The target was a BON domain-containing protein from Actinomycetes.

Target sequence: MTGYLIRVGGHLDDHWSARLDGFAITRQADGTSTLCGPVRDQAELHGVLAGLRDIGATLVELRRLDTDP

Starting nanobody, numbered sequentially along the chain: QVQLVESGGGLVQPGGSLRLSCVASGFTDPDLVLPLMGWFRQAPGKEREGLSLISMGRGAGTSYSDSVKGRFTISRDNAKNTVYLQMNSLKPEDTAVYYCVAYALYSPDLYRYWGQGTQVTVSS

This is the structural model for those sequences.
Amino acid sequence: MTGYLIRVGGHLDDHWSARLDGFAITRQADGTSTLCGPVRDQAELHGVLAGLRDIGATLVELRRLDTDP
Amino acid sequence: QVQLVESGGGLVQPGGSLRLSCVASGFTDPDLVLPLMGWFRQAPGKEREGLSLISMGRGAGTSYSDSVKGRFTISRDNAKNTVYLQMNSLKPEDTAVYYCVAYALYSPDLYRYWGQGTQVTVSS
Repeated sequence: MTGYLIRVGGHLDDHWSARLDGFAITRQADGTSTLCGPVRDQAELHGVLAGLRDIGATLVELRRLDTDP
Repeated sequence: QVQLVESGGGLVQPGGSLRLSCVASGFTDPDLVLPLMGWFRQAPGKEREGLSLISMGRGAGTSYSDSVKGRFTISRDNAKNTVYLQMNSLKPEDTAVYYCVAYALYSPDLYRYWGQGTQVTVSS
């Protein structure tokens, strides 16, 4: 069980696939979008990333959230 | 300041159930959003363990650790900024302090907030 932050170039519409609907999507003032959500396993993570690639989103940042500081 | 307040802990017999609540408050800055919340626990002498996460966005995506999958259910009420953990079929090894966690986005920075914890004790 792991949380991820994914940042992409551009602003994403709310009509994206159910795979992206498992993430909270925040549009940023700098023109990027930030996706935060739970990921059950690595296969799900790669599926989300493939979905973003398929819609032409430029990956800016990928960060794992459950690492203790 | 984001603040998390857990409630619903206590003493229960093995096989019993408890429902935890966590209310998030103190986000008065309109630029601060709260995309993700969840639950962790820490038993005496052990490392803190992630249990479940839930998206606070439009879709309520969830995940569970293998140790609680099928027994615990995370849910939310976005109108109250509240998440819940329904704990069923409790075992003595579930005895721990349970912590609510929230991930707050104040772009570009992401901050992690913890509650003070609520004790759950499973004992006959």

All structures and outcomes described here were computed, and none was confirmed by experiment.

The first step, M56F/G59R in CDR2, was predicted to improve binding and gave the new parent. Gly59 had made no steady contact, whereas Arg59 lay against target Asp21, and both it and binder Arg58 formed backbone hydrogen bonds with that residue. Phe56 only grazed target Ala24. The backbone pairing may have outweighed a lost bond between binder Ser55 and Ala24.

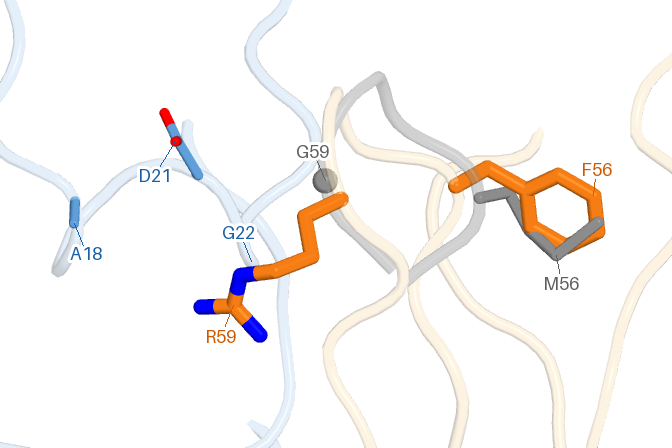
G59R and M56F near target Ala18, Asp21 and Gly22, with old side chains gray, new ones orange and target residues blue. Throughout, dashed lines are the polar contacts of just the one model drawn; the text counts only contacts that most of the models share.

G57W/Y103T/R112H brought a large predicted loss. In the parent, Gly57 sat close to target Asp21, Phe23 and Ala24, while in CDR3 Tyr103 met target Leu65 and Arg112 bonded to the backbone of Asp66 and Asp68. The variant could not be placed reliably, leaving no new contacts to interpret.

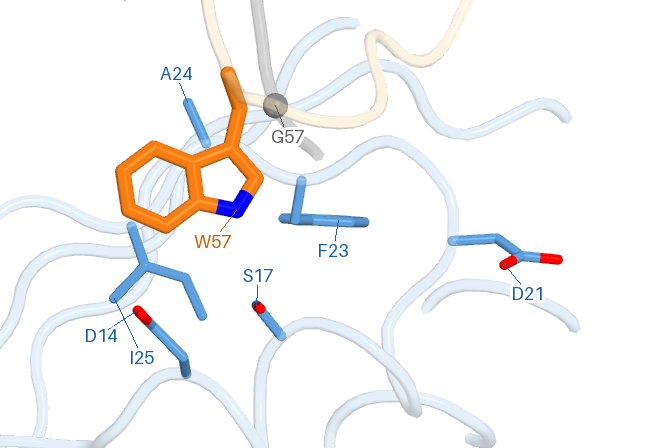
G57W near target Asp21, Phe23 and Ala24.

G57L/R59Y was a far poorer predicted binder. Leu57 pressed against target Ala24, and Tyr59 left Asp21 for target Ser17 and Ala18. Binder positions 58 and 59 both lost their backbone bonds to Asp21, suggesting that the new side-chain contacts were a poor substitute.

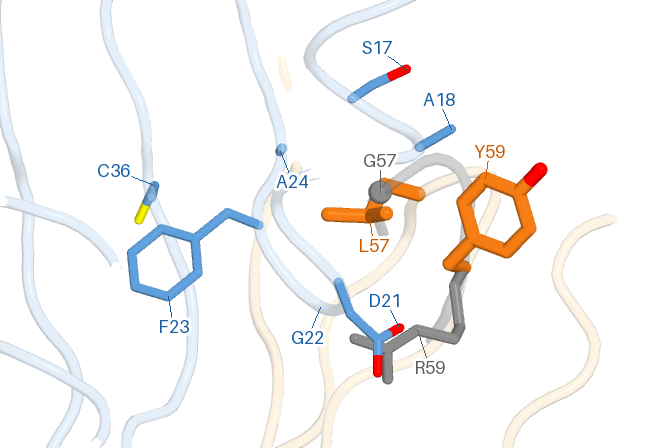
R59Y and G57L near target Ser17, Ala18, Asp21 and Ala24.

L53V/G61L/T62W, all in CDR2, underperformed badly in silico. Val53 still touched target Met1 and Pro38, Leu61 met Gly22 and Pro38 more fully than glycine had, and the Trp62 backbone bonded to target Arg40. These contacts did not explain the loss, although the loop may have needed the conformational freedom of glycine.

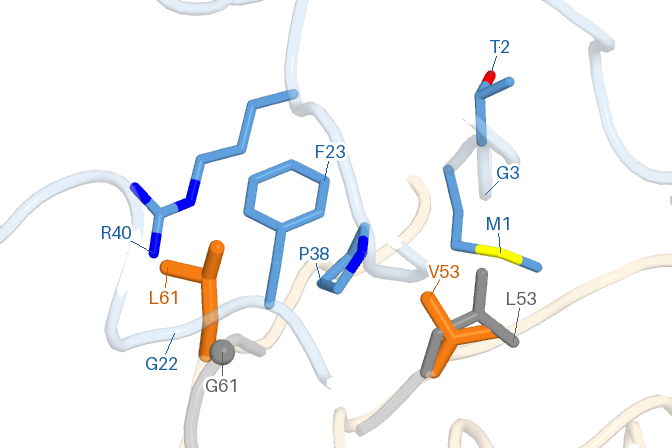
L53V and G61L near target Met1, Gly22 and Pro38.

R59L/Y103W/R112Y left predicted binding about the same, and the parent was kept. Trp103 and Tyr112 spread along the target's C-terminal tail, between Leu65 and Pro69, but CDR2 lost its backbone pairing with target Asp21. Broader aromatic contact at one site may have offset a looser hold at the other.

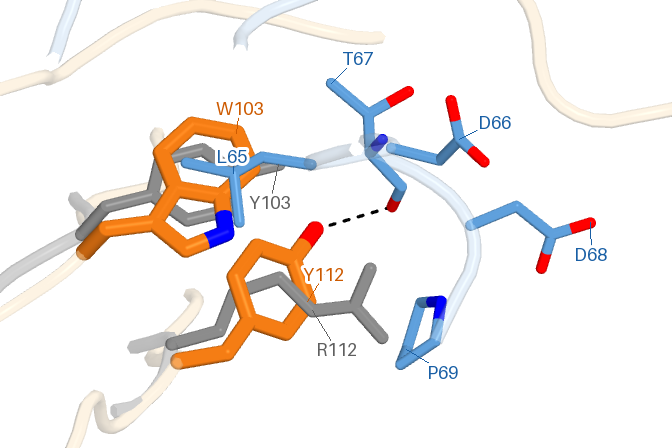
R112Y and Y103W beside target Leu65 to Pro69.

F56A/S107G also made no appreciable difference in silico and was set aside. Ala56 brushed target Ala24 just as phenylalanine had, so the ring appeared dispensable. In CDR3, Gly107 used its backbone to maintain hydrogen bonding with target Gln28, previously the partner of Ser107.

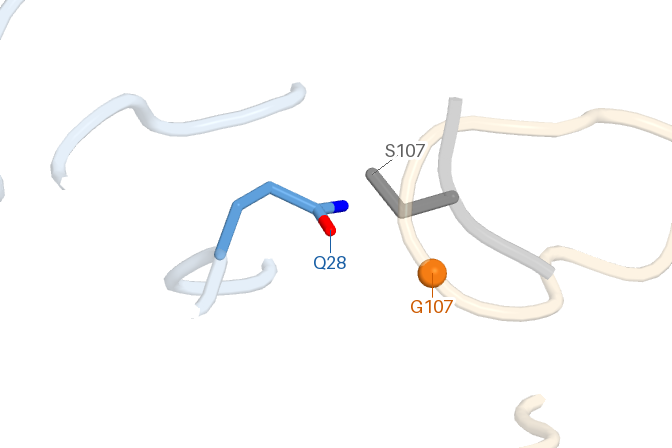
S107G beside target Gln28.

L32I/L36V/S107G produced a predicted gain and became the parent. In CDR1, Leu36 had rested on target Gly37, whereas the shorter Val36 met Cys36 and Leu65, suitable partners for a small hydrophobic side chain. Binder Ser63 also gained a bond to the backbone of target Thr2. Since Ile32 made no steady contact and S107G had appeared in a neutral step, valine was the likeliest contributor, though it was not tested alone.

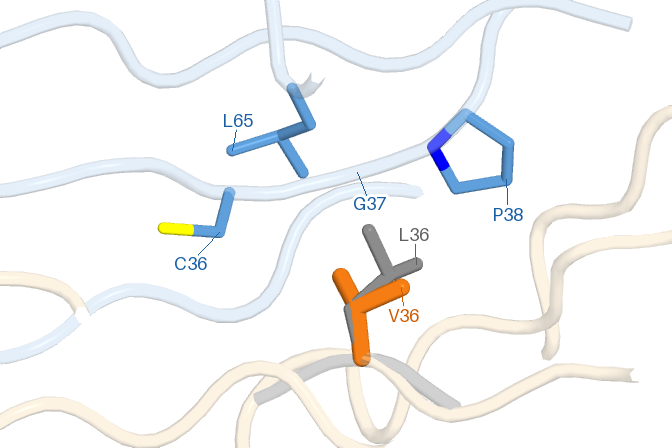
L36V near target Cys36, Gly37 and Leu65.

V33P/V36A/L110D was predicted to impair binding severely. Pro33 and Ala36 only skimmed target Thr26 and Cys36, respectively, and Asp110 in CDR3 gave up leucine's contact with target Leu5. Shrinking one nonpolar side chain and charging another probably left the target's hydrophobic patch of Leu5, Cys36 and Leu65 poorly covered.

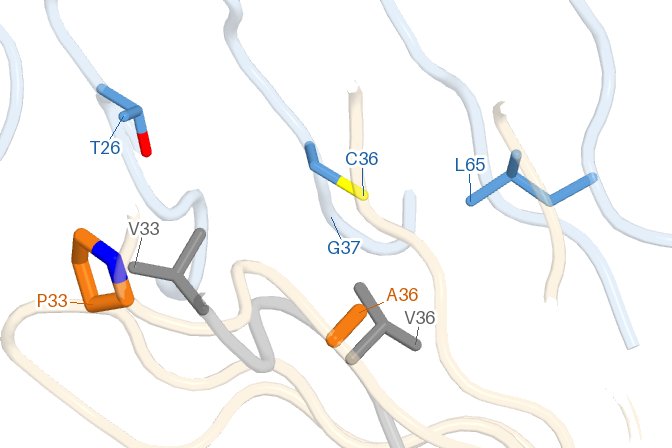
V36A and V33P near target Thr26, Cys36 and Leu65.

V36L/F56W/R112Y underperformed the parent in silico. Leu36 moved back to target Gly37, and Trp56, despite its size, hardly reached Ala24. Tyr112 lay against target Pro69 without arginine's hydrogen bonds to the tail backbone. Losing either those bonds or valine's fit could have been responsible.

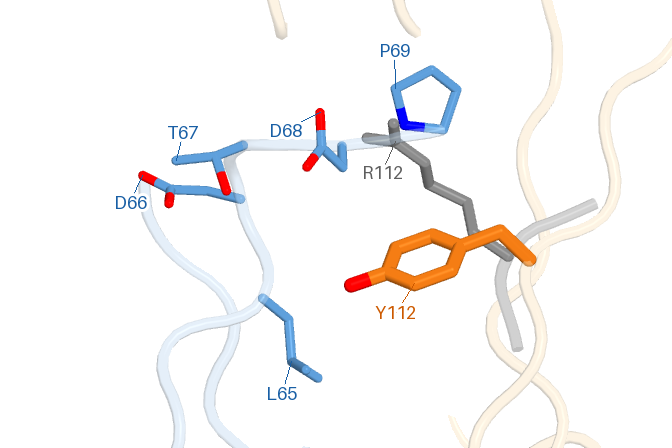
R112Y near target Asp66, Asp68 and Pro69.

P35R/V36L in CDR1 was a poorer predicted binder. Arg35 retained proline's contact with target Cys36 and added hydrogen bonds to Thr26 and the Ile25 backbone, while Leu36 again shifted to target Gly37. CDR2 lost its backbone pairing with target Asp21, so the local additions may have come at the expense of the neighbouring loop.

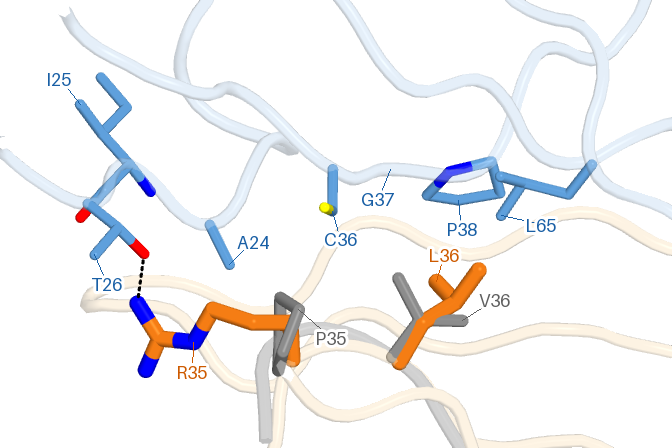
P35R and V36L near target Ile25, Thr26, Cys36 and Gly37.

A large predicted loss followed G57D/R59N/G61Y. Asp57 bonded to the backbone of target Gly22, and Tyr61 reached across Pro38 and Arg40 to bond with target Glu44. However, Asn59 replaced the backbone pairing at target Asp21 with a different hydrogen bond, and framework residues Phe40 and Arg48 lost contact with the target's termini. Replacing the glycines may have changed how the whole nanobody sat.

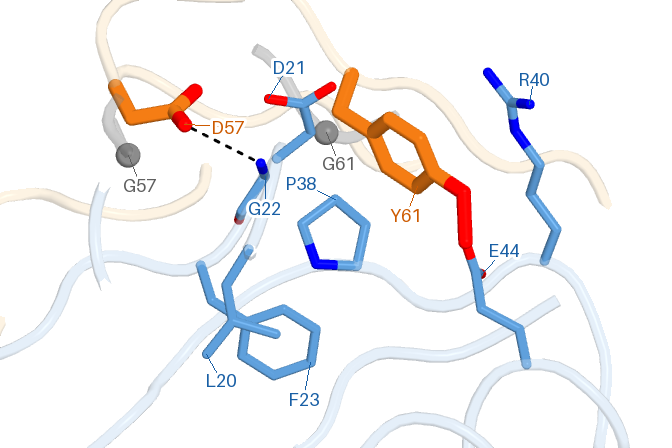
G61Y and G57D near target Gly22, Pro38, Arg40 and Glu44.

P30S/D31G/V33P in CDR1 outperformed the parent in silico and was carried forward. Positions 30 and 31 had no steady contact before or after, and Pro33 rested on target Thr26 as valine had. In CDR3, Pro108 gained a backbone bond to target Arg63 and Leu110 reached Cys36, although Tyr103 left target Leu65. The benefit was probably indirect, through loop shape. It also suggested that V33P had not driven the loss with V33P/V36A/L110D.

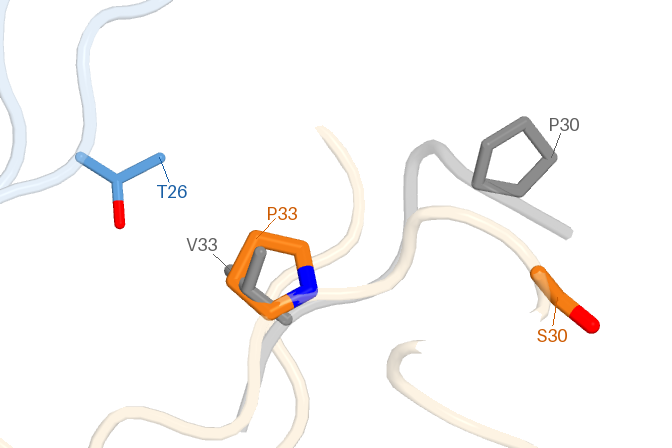
V33P and P30S with target Thr26.

P35R/S55T was predicted to impair binding greatly. Arg35 again bonded to target Thr26, while Thr55 kept serine's bond to the backbone of target Gly22 and added contact with Pro38. Binder Arg58 lost its bond to target Asp14, and the framework lost some contact with the tail, perhaps because the larger side chains shifted the binder.

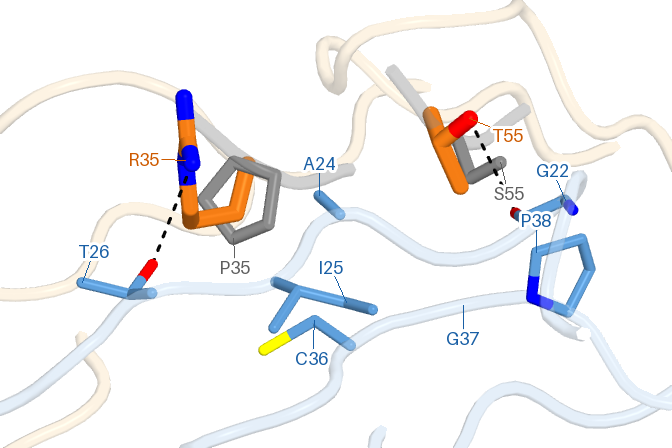
S55T and P35R near target Gly22, Thr26 and Pro38.

G107I/D109I in CDR3 gave a predicted loss. Ile107 touched target Gln28 without glycine's hydrogen bond, and Ile109 lost aspartate's faint contact with target Arg63. The bond between binder Pro108 and Arg63 also disappeared. Branched, nonpolar side chains seemed ill suited to these polar partners.

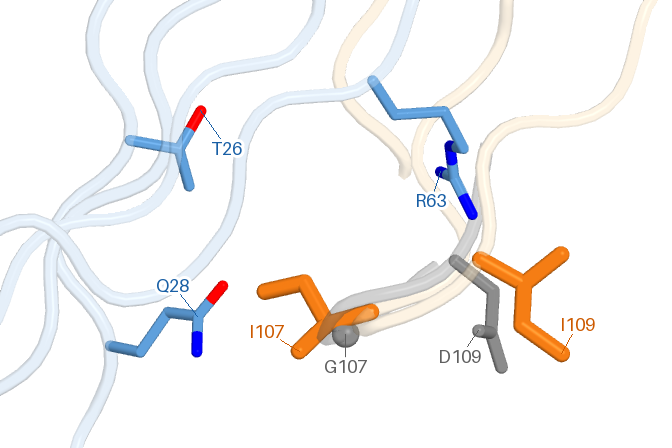
G107I and D109I near target Gln28 and Arg63.

With Y103K/P108S/R112N, the nanobody was a poorer predicted binder. Ser108 preserved the backbone bond to target Arg63, but Lys103 exchanged tyrosine's hold on target Asp66 for contact with Leu65. Asn112, probably too short, lost arginine's salt bridge to Asp66 and its bonds to the tail backbone. A looser hold on the tail was the likely cause.

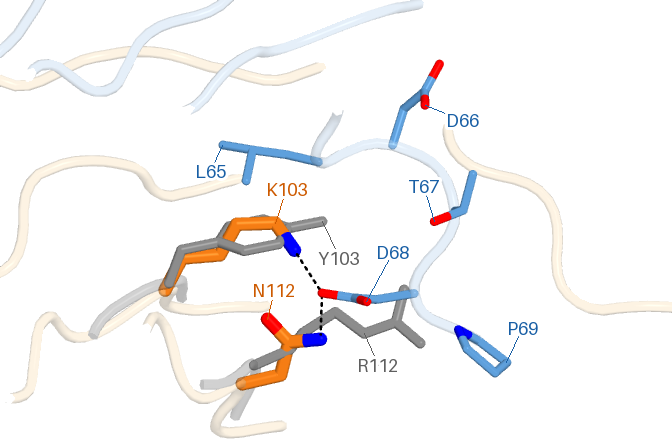
R112N and Y103K near target Leu65, Asp66 and Asp68.

R58H/G107Y roughly matched the parent in silico and was not adopted. His58 kept the backbone bond with target Asp21 but lost arginine's salt bridge and its contacts with Asp14 and Trp16. Tyr107 formed hydrogen bonds with target Arg7, Asp30 and Thr32. The swaps may have cancelled out, or each may have mattered little.

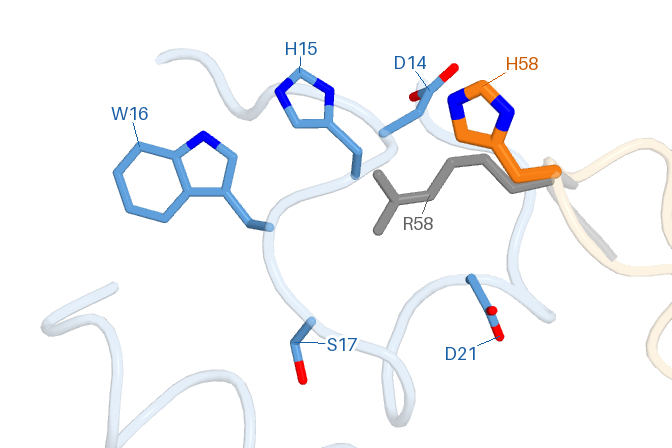
R58H near target Asp14, Trp16 and Asp21.

V36S/Y103W underperformed by a wide margin in silico, and no reliable bound arrangement emerged. In the parent, Val36 had covered target Cys36 and Leu65, and Tyr103 had held Asp66. Because Trp103 had appeared in a neutral step, suspicion fell mainly on placing polar serine against the hydrophobic patch.

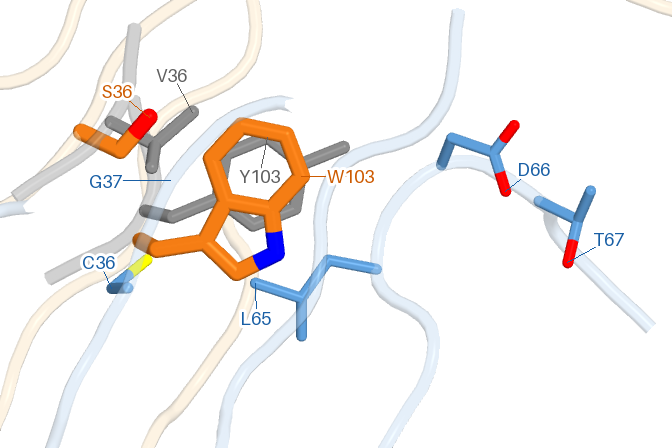
Y103W and V36S near target Cys36, Leu65 and Asp66.

R59H/G61Y was a much poorer predicted binder. His59 preserved the backbone pairing with target Asp21, and Tyr61 lay against target Gly22, Phe23 and Pro38 while bonding to the Arg19 backbone. The contacts offered no clear explanation, but every replacement of Gly61 had accompanied a large loss, consistent with a role in loop conformation.

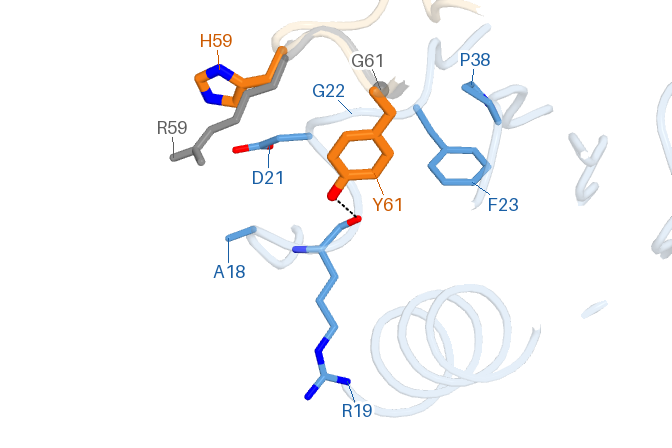
G61Y and R59H near target Arg19, Asp21, Phe23 and Pro38.

V36L/S55T led to a large predicted loss. Leu36 abandoned target Cys36 and Leu65 for Gly37, while Thr55 kept its hydrogen bond and pressed against target Gly22 and Pro38. Binder Phe40, Glu47 and Arg58 lost contact with target Met1, Pro69 and Trp16, respectively. Even modest extra bulk at these positions appeared to disturb contacts elsewhere.

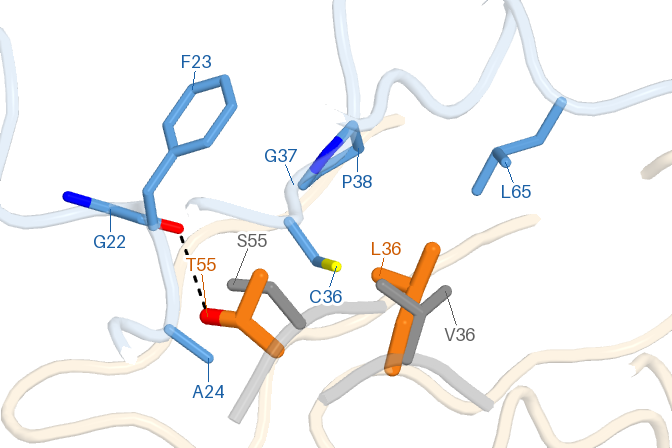
S55T and V36L near target Gly22, Cys36, Gly37 and Pro38.

The best design overall carried P30S/D31G/L32I/V33P/L36V/M56F/G59R/S107G. It was a far better predicted binder than the starting nanobody, and its interface was modelled with confidence.

Final sequence: QVQLVESGGGLVQPGGSLRLSCVASGFTDSGIPLPVMGWFRQAPGKEREGLSLISFGRRAGTSYSDSVKGRFTISRDNAKNTVYLQMNSLKPEDTAVYYCVAYALYGPDLYRYWGQGTQVTVSS

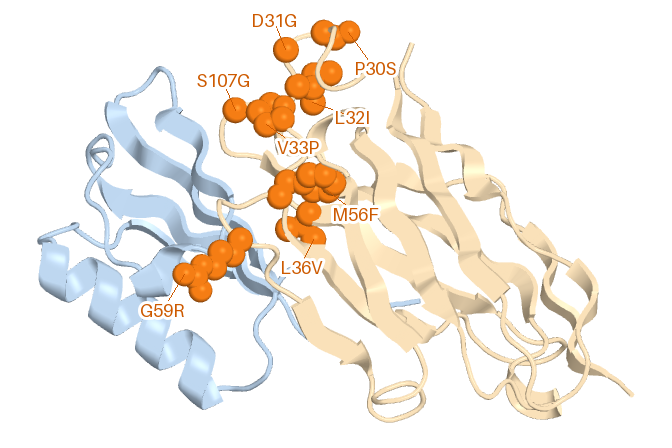
The final complex, with the target pale blue, the binder pale orange and side chains that differ from the start as orange spheres.

Since swaps always came in groups, the preferences of individual positions remained inferences. The predictions favored compact hydrophobic cover for target Leu5, Cys36 and Leu65, supplied by binder Pro35, Val36 and Leu110, with Pro33 and Leu105 on target Thr26. In CDR2, they favored backbone pairing of positions 58 and 59 with target Asp21, a small serine at 55, and glycines at 57 and 61. The target's acidic tail suited an aromatic residue at binder position 103 and a long, positively charged arginine at 112, supported by framework Phe40, Glu47 and Arg48. Position 56 appeared permissive, and 107 accepted residues that maintained hydrogen bonding to the target.

The predictions disfavored designs with leucine, alanine or serine at binder position 36, arginine at 35, threonine at 55, aspartate at 110, isoleucines at 107 and 109, or any tested replacement of Gly57 or Gly61. Larger side chains often added local contacts while predicted binding fell, so the favored designs were those that kept the hydrophobic patch, Asp21 and the tail of the target engaged together.